Student: The target is a DUF493 domain-containing protein from Bacteroidota.

Target sequence: MDLDKEKEFYDTLKERLEKTSTFPTTYLYKFIVPTEGTGVKEIESAFDDTNAIVINKLSKNGKFTSVSISLPLDSADAIIAYYKKVATVEGLISL

Starting minibinder: QNSLPFQIVRERAKNGEVVHLILDLNDKPEGESTKDFIIRVLEKKRKEAKFALDYVIKVLKDL

Tutor: All structures and binding effects here are predicted rather than measured, and may be mistaken.

Student: The binder's F6 rests against target L13, R16 and L17. Would F6S be worth keeping?

Tutor: No, predicted binding declines. Serine hydrogen-bonds to target R16 but abandons both leucines, and binder N2 loses its contacts. This helical patch probably favors a large nonpolar group.

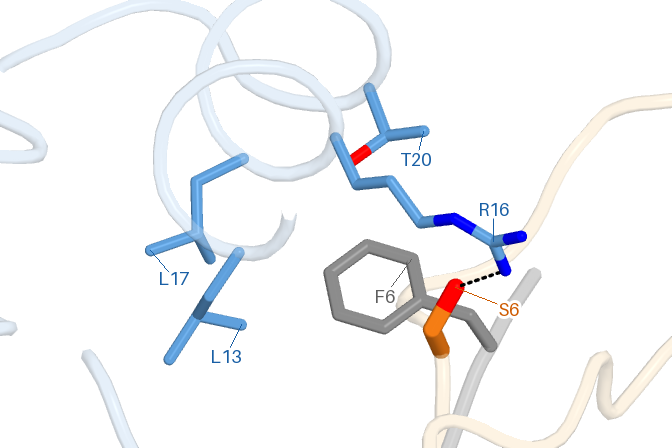
F6S near target L13, R16 and L17, with the old side chain gray, the new one orange and target residues blue. The close-ups each come from a single predicted structure, whose polar contacts are dashed; the description keeps to bonds found in a majority of the models.

Student: Binder Q7 only grazes target L95. What does Q7V do to affinity?

Tutor: It is predicted to reduce it. Valine makes no lasting contact, and binder K14 loses its salt bridge to target E90, though the connection is unclear.

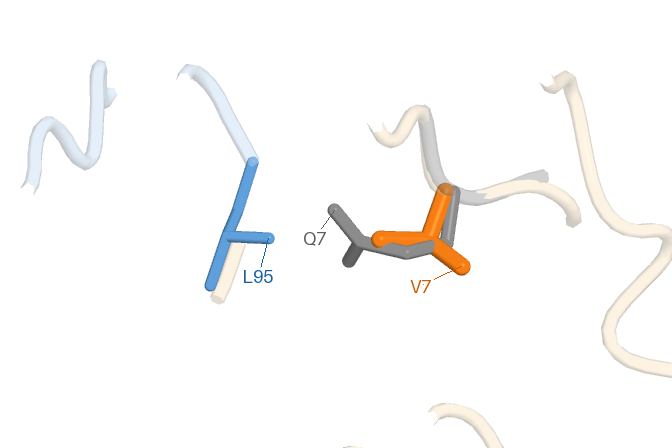
Q7V beside target L95.

Student: Binder I22 touches target F9, T12 and L13, Y55 touches target F64 and I93, and Q7 and L21 make only glancing contact. Will Q7L, L21Y, I22Y and Y55E strengthen binding?

Tutor: No, predicted binding is far weaker, and the candidate cannot be placed reliably. Crowding or a charge against nonpolar residues might contribute. The starting design remains the reference.

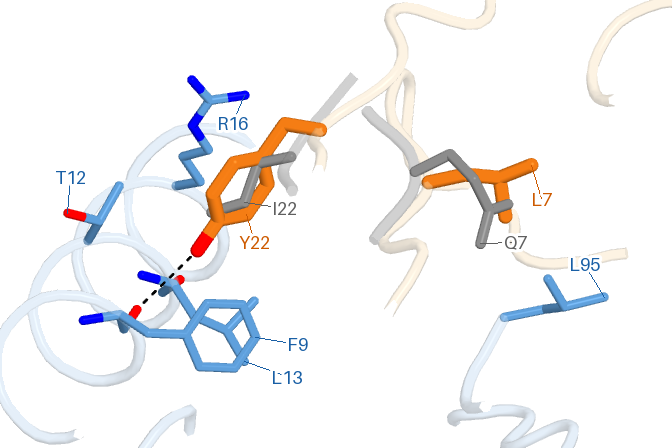
I22Y and Q7L with target F9, T12, L13 and L95.

Student: Binder E11 lies against target I93. Is E11Y worth adopting?

Tutor: Yes, predicted binding improves, making this the reference. Tyrosine keeps target I93 and adds G91, and its ring probably suits that uncharged surface better than a carboxylate does.

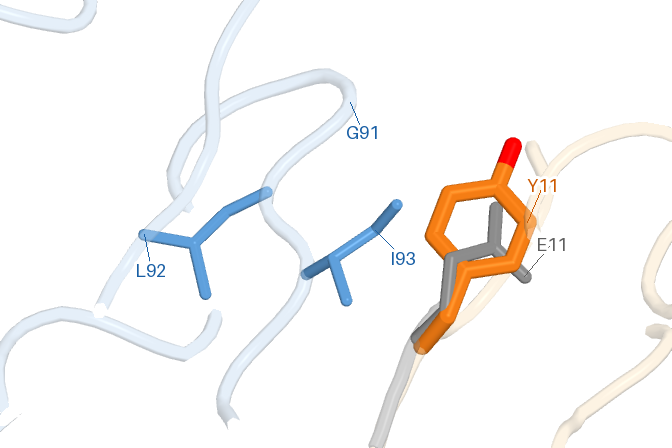
E11Y with target G91, L92 and I93.

Student: How do Q1M, H20Y, L25K and L63F affect affinity? H20 touches target K5, E6 and F9, L63 touches target I32, and the others touch little or nothing.

Tutor: They raise predicted affinity, and all carry forward. Binder Y20 keeps the same partners, while F63 spreads across target I32, S59, F64, T65 and S66. That broader packing may help, but no mutation is isolated.

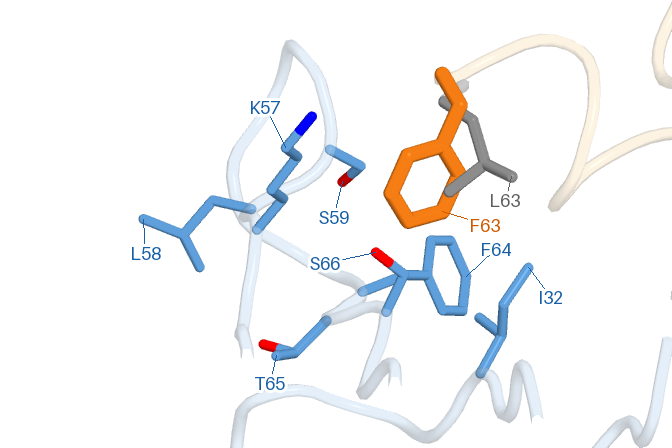
L63F with target I32, S59, F64, T65 and S66.

Student: Binder F63 now covers that patch, while V18 has no stable partner. Will V18M and F63W let the binder engage more strongly?

Tutor: No, far less strongly in the prediction. M18 reaches target D2 and K5, while W63 trades target I32 and F64 for K57 and L58. Tryptophan may be too bulky, although methionine could share the blame.

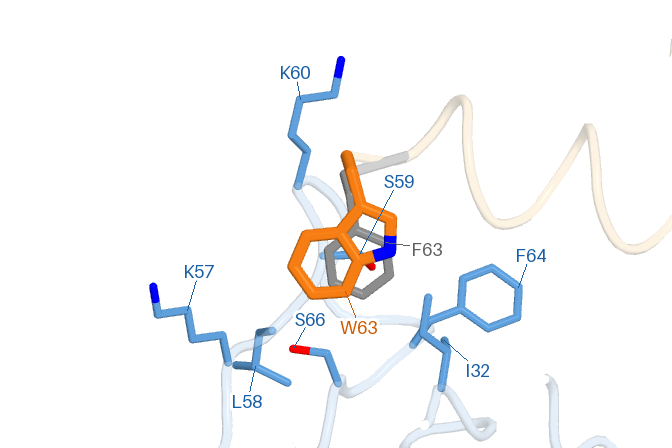
F63W with target I32, K57, L58 and F64.

Student: Would I8T, R10S, K45Y and F51Y be worth keeping? I8 touches target F9, Y83, S94 and L95, and R10 engages target E6, F9, Y10 and S94. The others lack partners.

Tutor: Not especially; predicted binding barely changes, so the reference stays. T8 loses packing but hydrogen-bonds to target L95's backbone. S10 loses the salt bridge to target E6 but retains the backbone bond to S94, which may matter more.

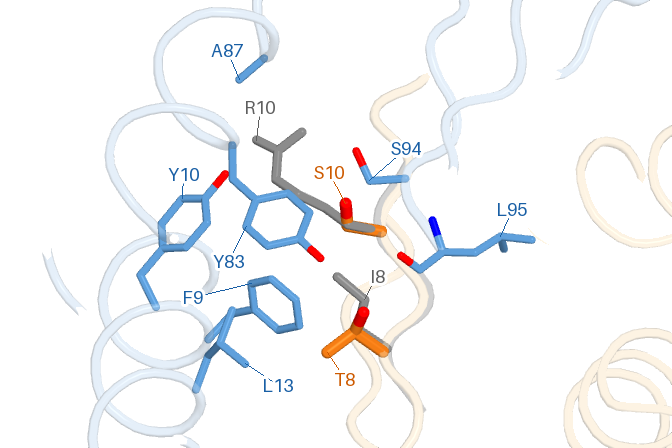
R10S and I8T with target F9, Y83, S94 and L95.

Student: What do F6Y, Q7N, I8W and R12K do to affinity? F6 and I8 occupy their nonpolar patches, Q7 skims target L95, and R12 touches target M1.

Tutor: They sharply reduce predicted affinity. Y6 keeps only target R16, and W8 leaves target S94 and L95 for L13 and L17, hydrogen-bonding to Y83. The enlarged side chains may compete for space.

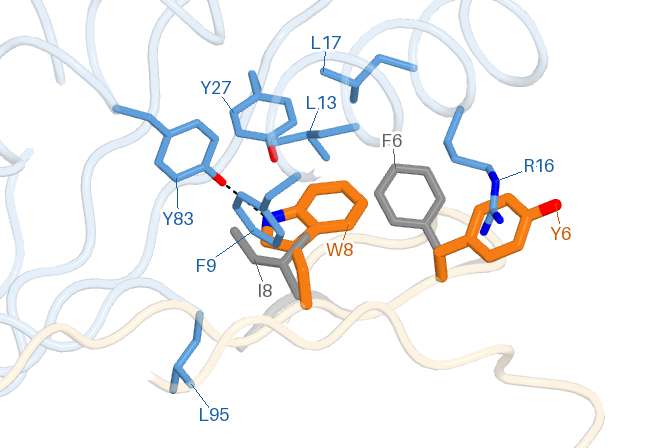
I8W and F6Y with target F9, L13, R16, L17 and Y83.

Student: Binder Y20 covers target K5, E6 and F9, and F63 covers the patch around target I32. Will Y20L and F63L tighten binding?

Tutor: No, predicted strength is about equal, and the reference stands. L20 keeps those partners, while L63 retains only target I32. Binder L60 and D62 regain contacts, perhaps compensating, so neither ring appears essential.

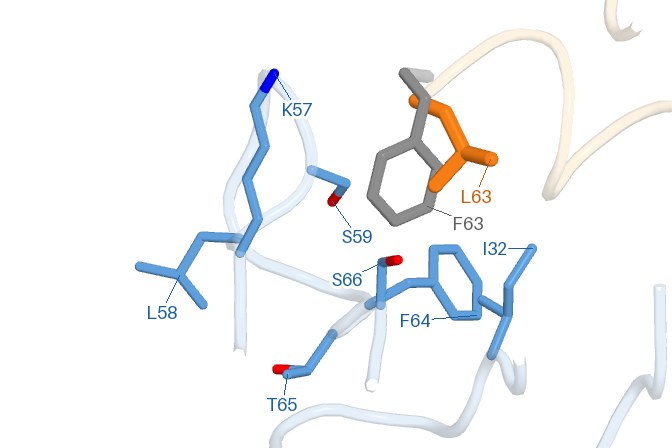
F63L with target I32, S59, F64 and S66.

Student: Are Q7I, Y55F, K58R and F63M worth adopting? Y55 and F63 both touch target F64, whereas Q7 and K58 contact little or nothing.

Tutor: No, predicted binding falls steeply. F55 keeps its partners, but M63 loses target F64 and T65, and binder K35 approaches target K60. Lost packing and charge repulsion could both contribute.

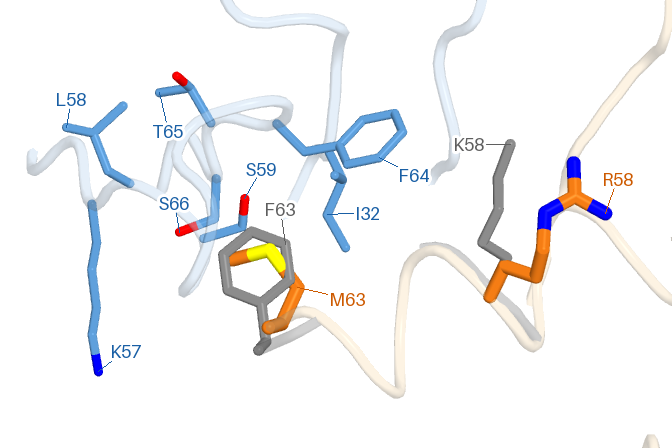
F63M and K58R with target I32, S59, F64 and T65.

Student: What happens to affinity with Y20R, Y55W, V59M and D62T? Y20 sits by target E6, Y55 and V59 touch target F64 and I93, and D62 hydrogen-bonds to target S59, K60 and N61.

Tutor: It is predicted to drop. R20 gains salt bridges to target D2 and E6, but W55 loses target I93, and T62 keeps only its backbone bond to target K60. Losing aspartate's hydrogen bonds plausibly offsets the gains.

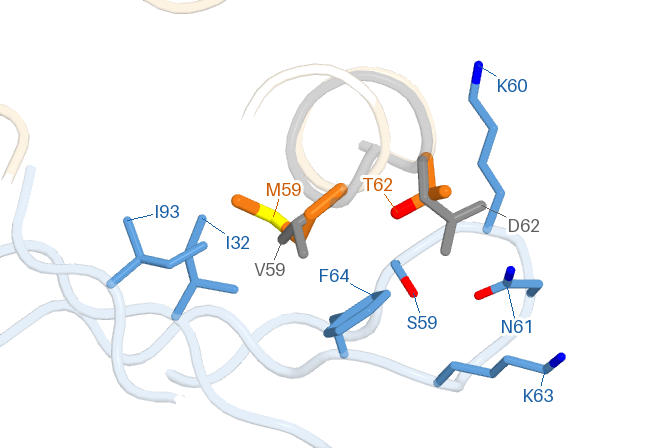
D62T and V59M with target S59, K60, N61, F64 and I93.

Student: Will I8P, R10K, Y11F and Y20E give a stronger hold? I8, R10 and Y20 surround target F9, while Y11 touches target G91 and I93.

Tutor: No, a weaker one is predicted. K10 and F11 largely preserve their contacts, but P8 loses target F9, Y83 and S94, and E20 sits near target E6. Proline may distort the strand, and the neighboring acids probably repel.

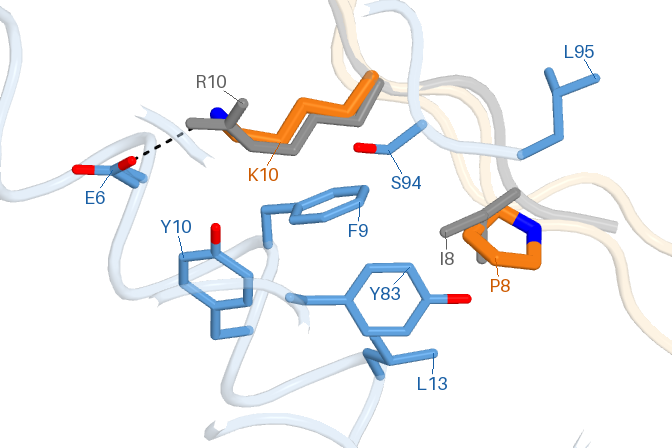
R10K and I8P with target E6, F9, Y83 and S94.

Student: Binder E43 and K45, on the first helix, have no regular target partners. Would E43K and K45Y be worth keeping?

Tutor: Yes, predicted binding improves, and this candidate becomes the reference. Neither new residue makes a stable contact here, so the contacts leave the gain unexplained.

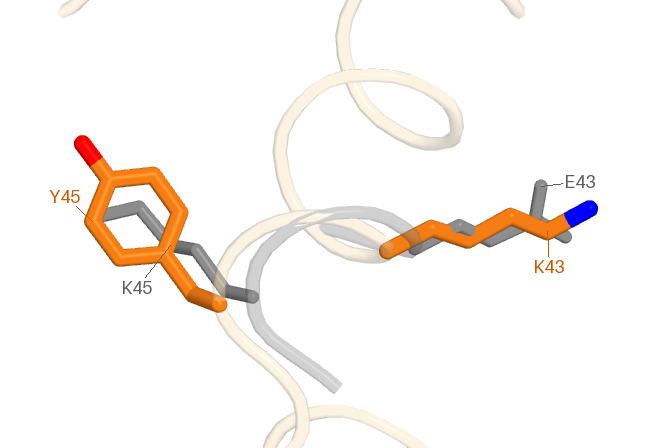
E43K and K45Y, with no target residue near enough to draw.

Student: Binder V18 brushes target K5, and V19 has no partner. What do V18T and V19I do to affinity?

Tutor: They leave predicted affinity about the same and are not kept. Neither settles against the target, which may be why.

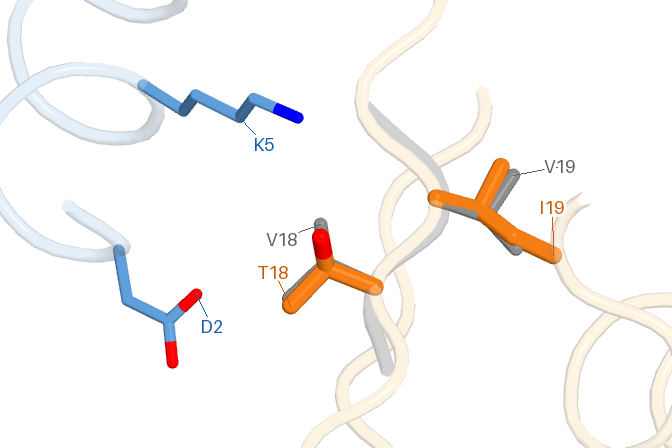
V18T and V19I with target D2 and K5.

Student: Binder M1 grazes target L28, and S3 has no lasting contact. Will M1Q and S3N strengthen engagement?

Tutor: No, it is predicted to be about as strong, so the reference holds. Q1 merely brushes target L28 and K30, and N3 stays free, suggesting these positions contribute little.

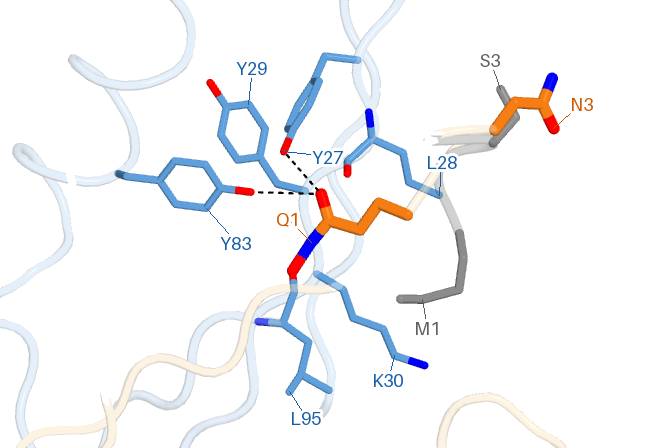
M1Q and S3N with target Y27, L28 and K30.

Student: Is M1Q worth adopting alongside R10A? M1 skims target L28, and R10's side chain bonds to target E6 and Y10.

Tutor: Not especially; predicted binding hardly moves, and neither is retained. Q1 touches target T26. A10 loses those bonds but keeps target F9 and the backbone bond to S94. Binder R12 pairs with target E6, possibly substituting.

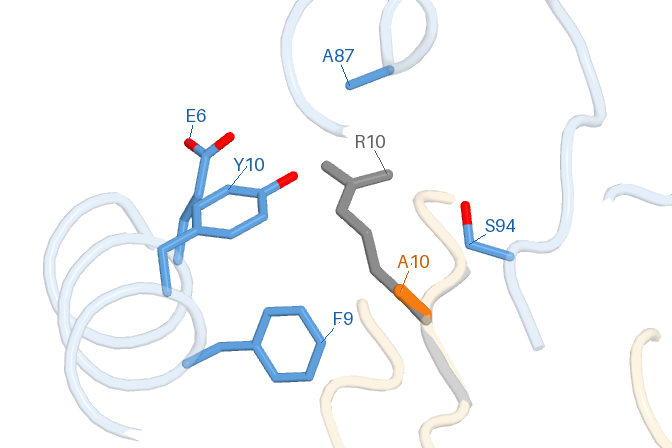
R10A with target E6, F9, Y10 and S94.

Student: How does affinity respond to V18T with L53A? V18 still brushes target K5, and L53 lacks a target partner.

Tutor: It is predicted to rise, and both are kept. T18 now hydrogen-bonds to target K5, while A53 makes no stable contact. That bond may help, but V18T brings no gain alongside V19I, so threonine cannot take sole credit.

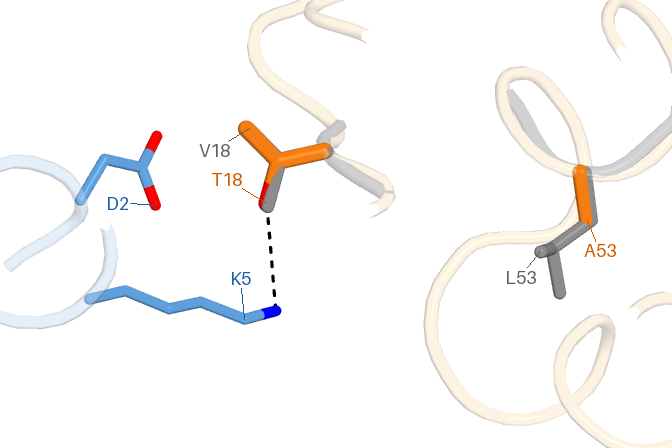
V18T and L53A with target D2 and K5.

Student: Which design is best overall?

Tutor: That last candidate, predicted to bind far better than the start, with a confidently modelled interface. It carries Q1M, E11Y, V18T, H20Y, L25K, E43K, K45Y, L53A and L63F.

Final sequence: MNSLPFQIVRYRAKNGETVYLILDKNDKPEGESTKDFIIRVLKKYRKEAKFAADYVIKVLKDF

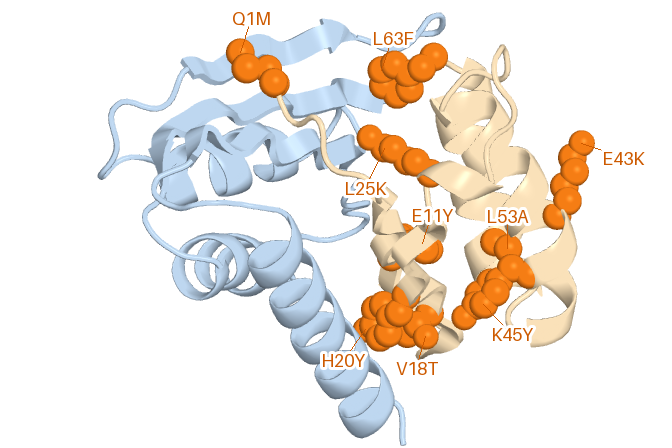
The final complex, with the target pale blue, the binder pale orange and changed side chains as orange spheres.

Student: What does this target want from a binder?

Tutor: The predictions favor nonpolar packing on two surfaces. Binder F6, I8, Y20 and I22 cover the target helix around F9 and L13. Binder Y11, Y55, V56, V59 and F63 cover the region around target I32, F64 and I93, where tyrosine beats glutamate at position 11.

Among polar contacts, they favor keeping binder D62 against the target's S59 to N61 loop, and position 10's backbone bond to target S94, although arginine itself seems dispensable there. Hydroxyl groups at binder T18 and Y45 both reach target K5 in the final model.

They disfavor serine at binder position 6 and valine at 7. Less certainly, since these come with other mutations, they argue against tryptophan at 8 or 63, proline in the first strand, and like charges beside target E6 or K60.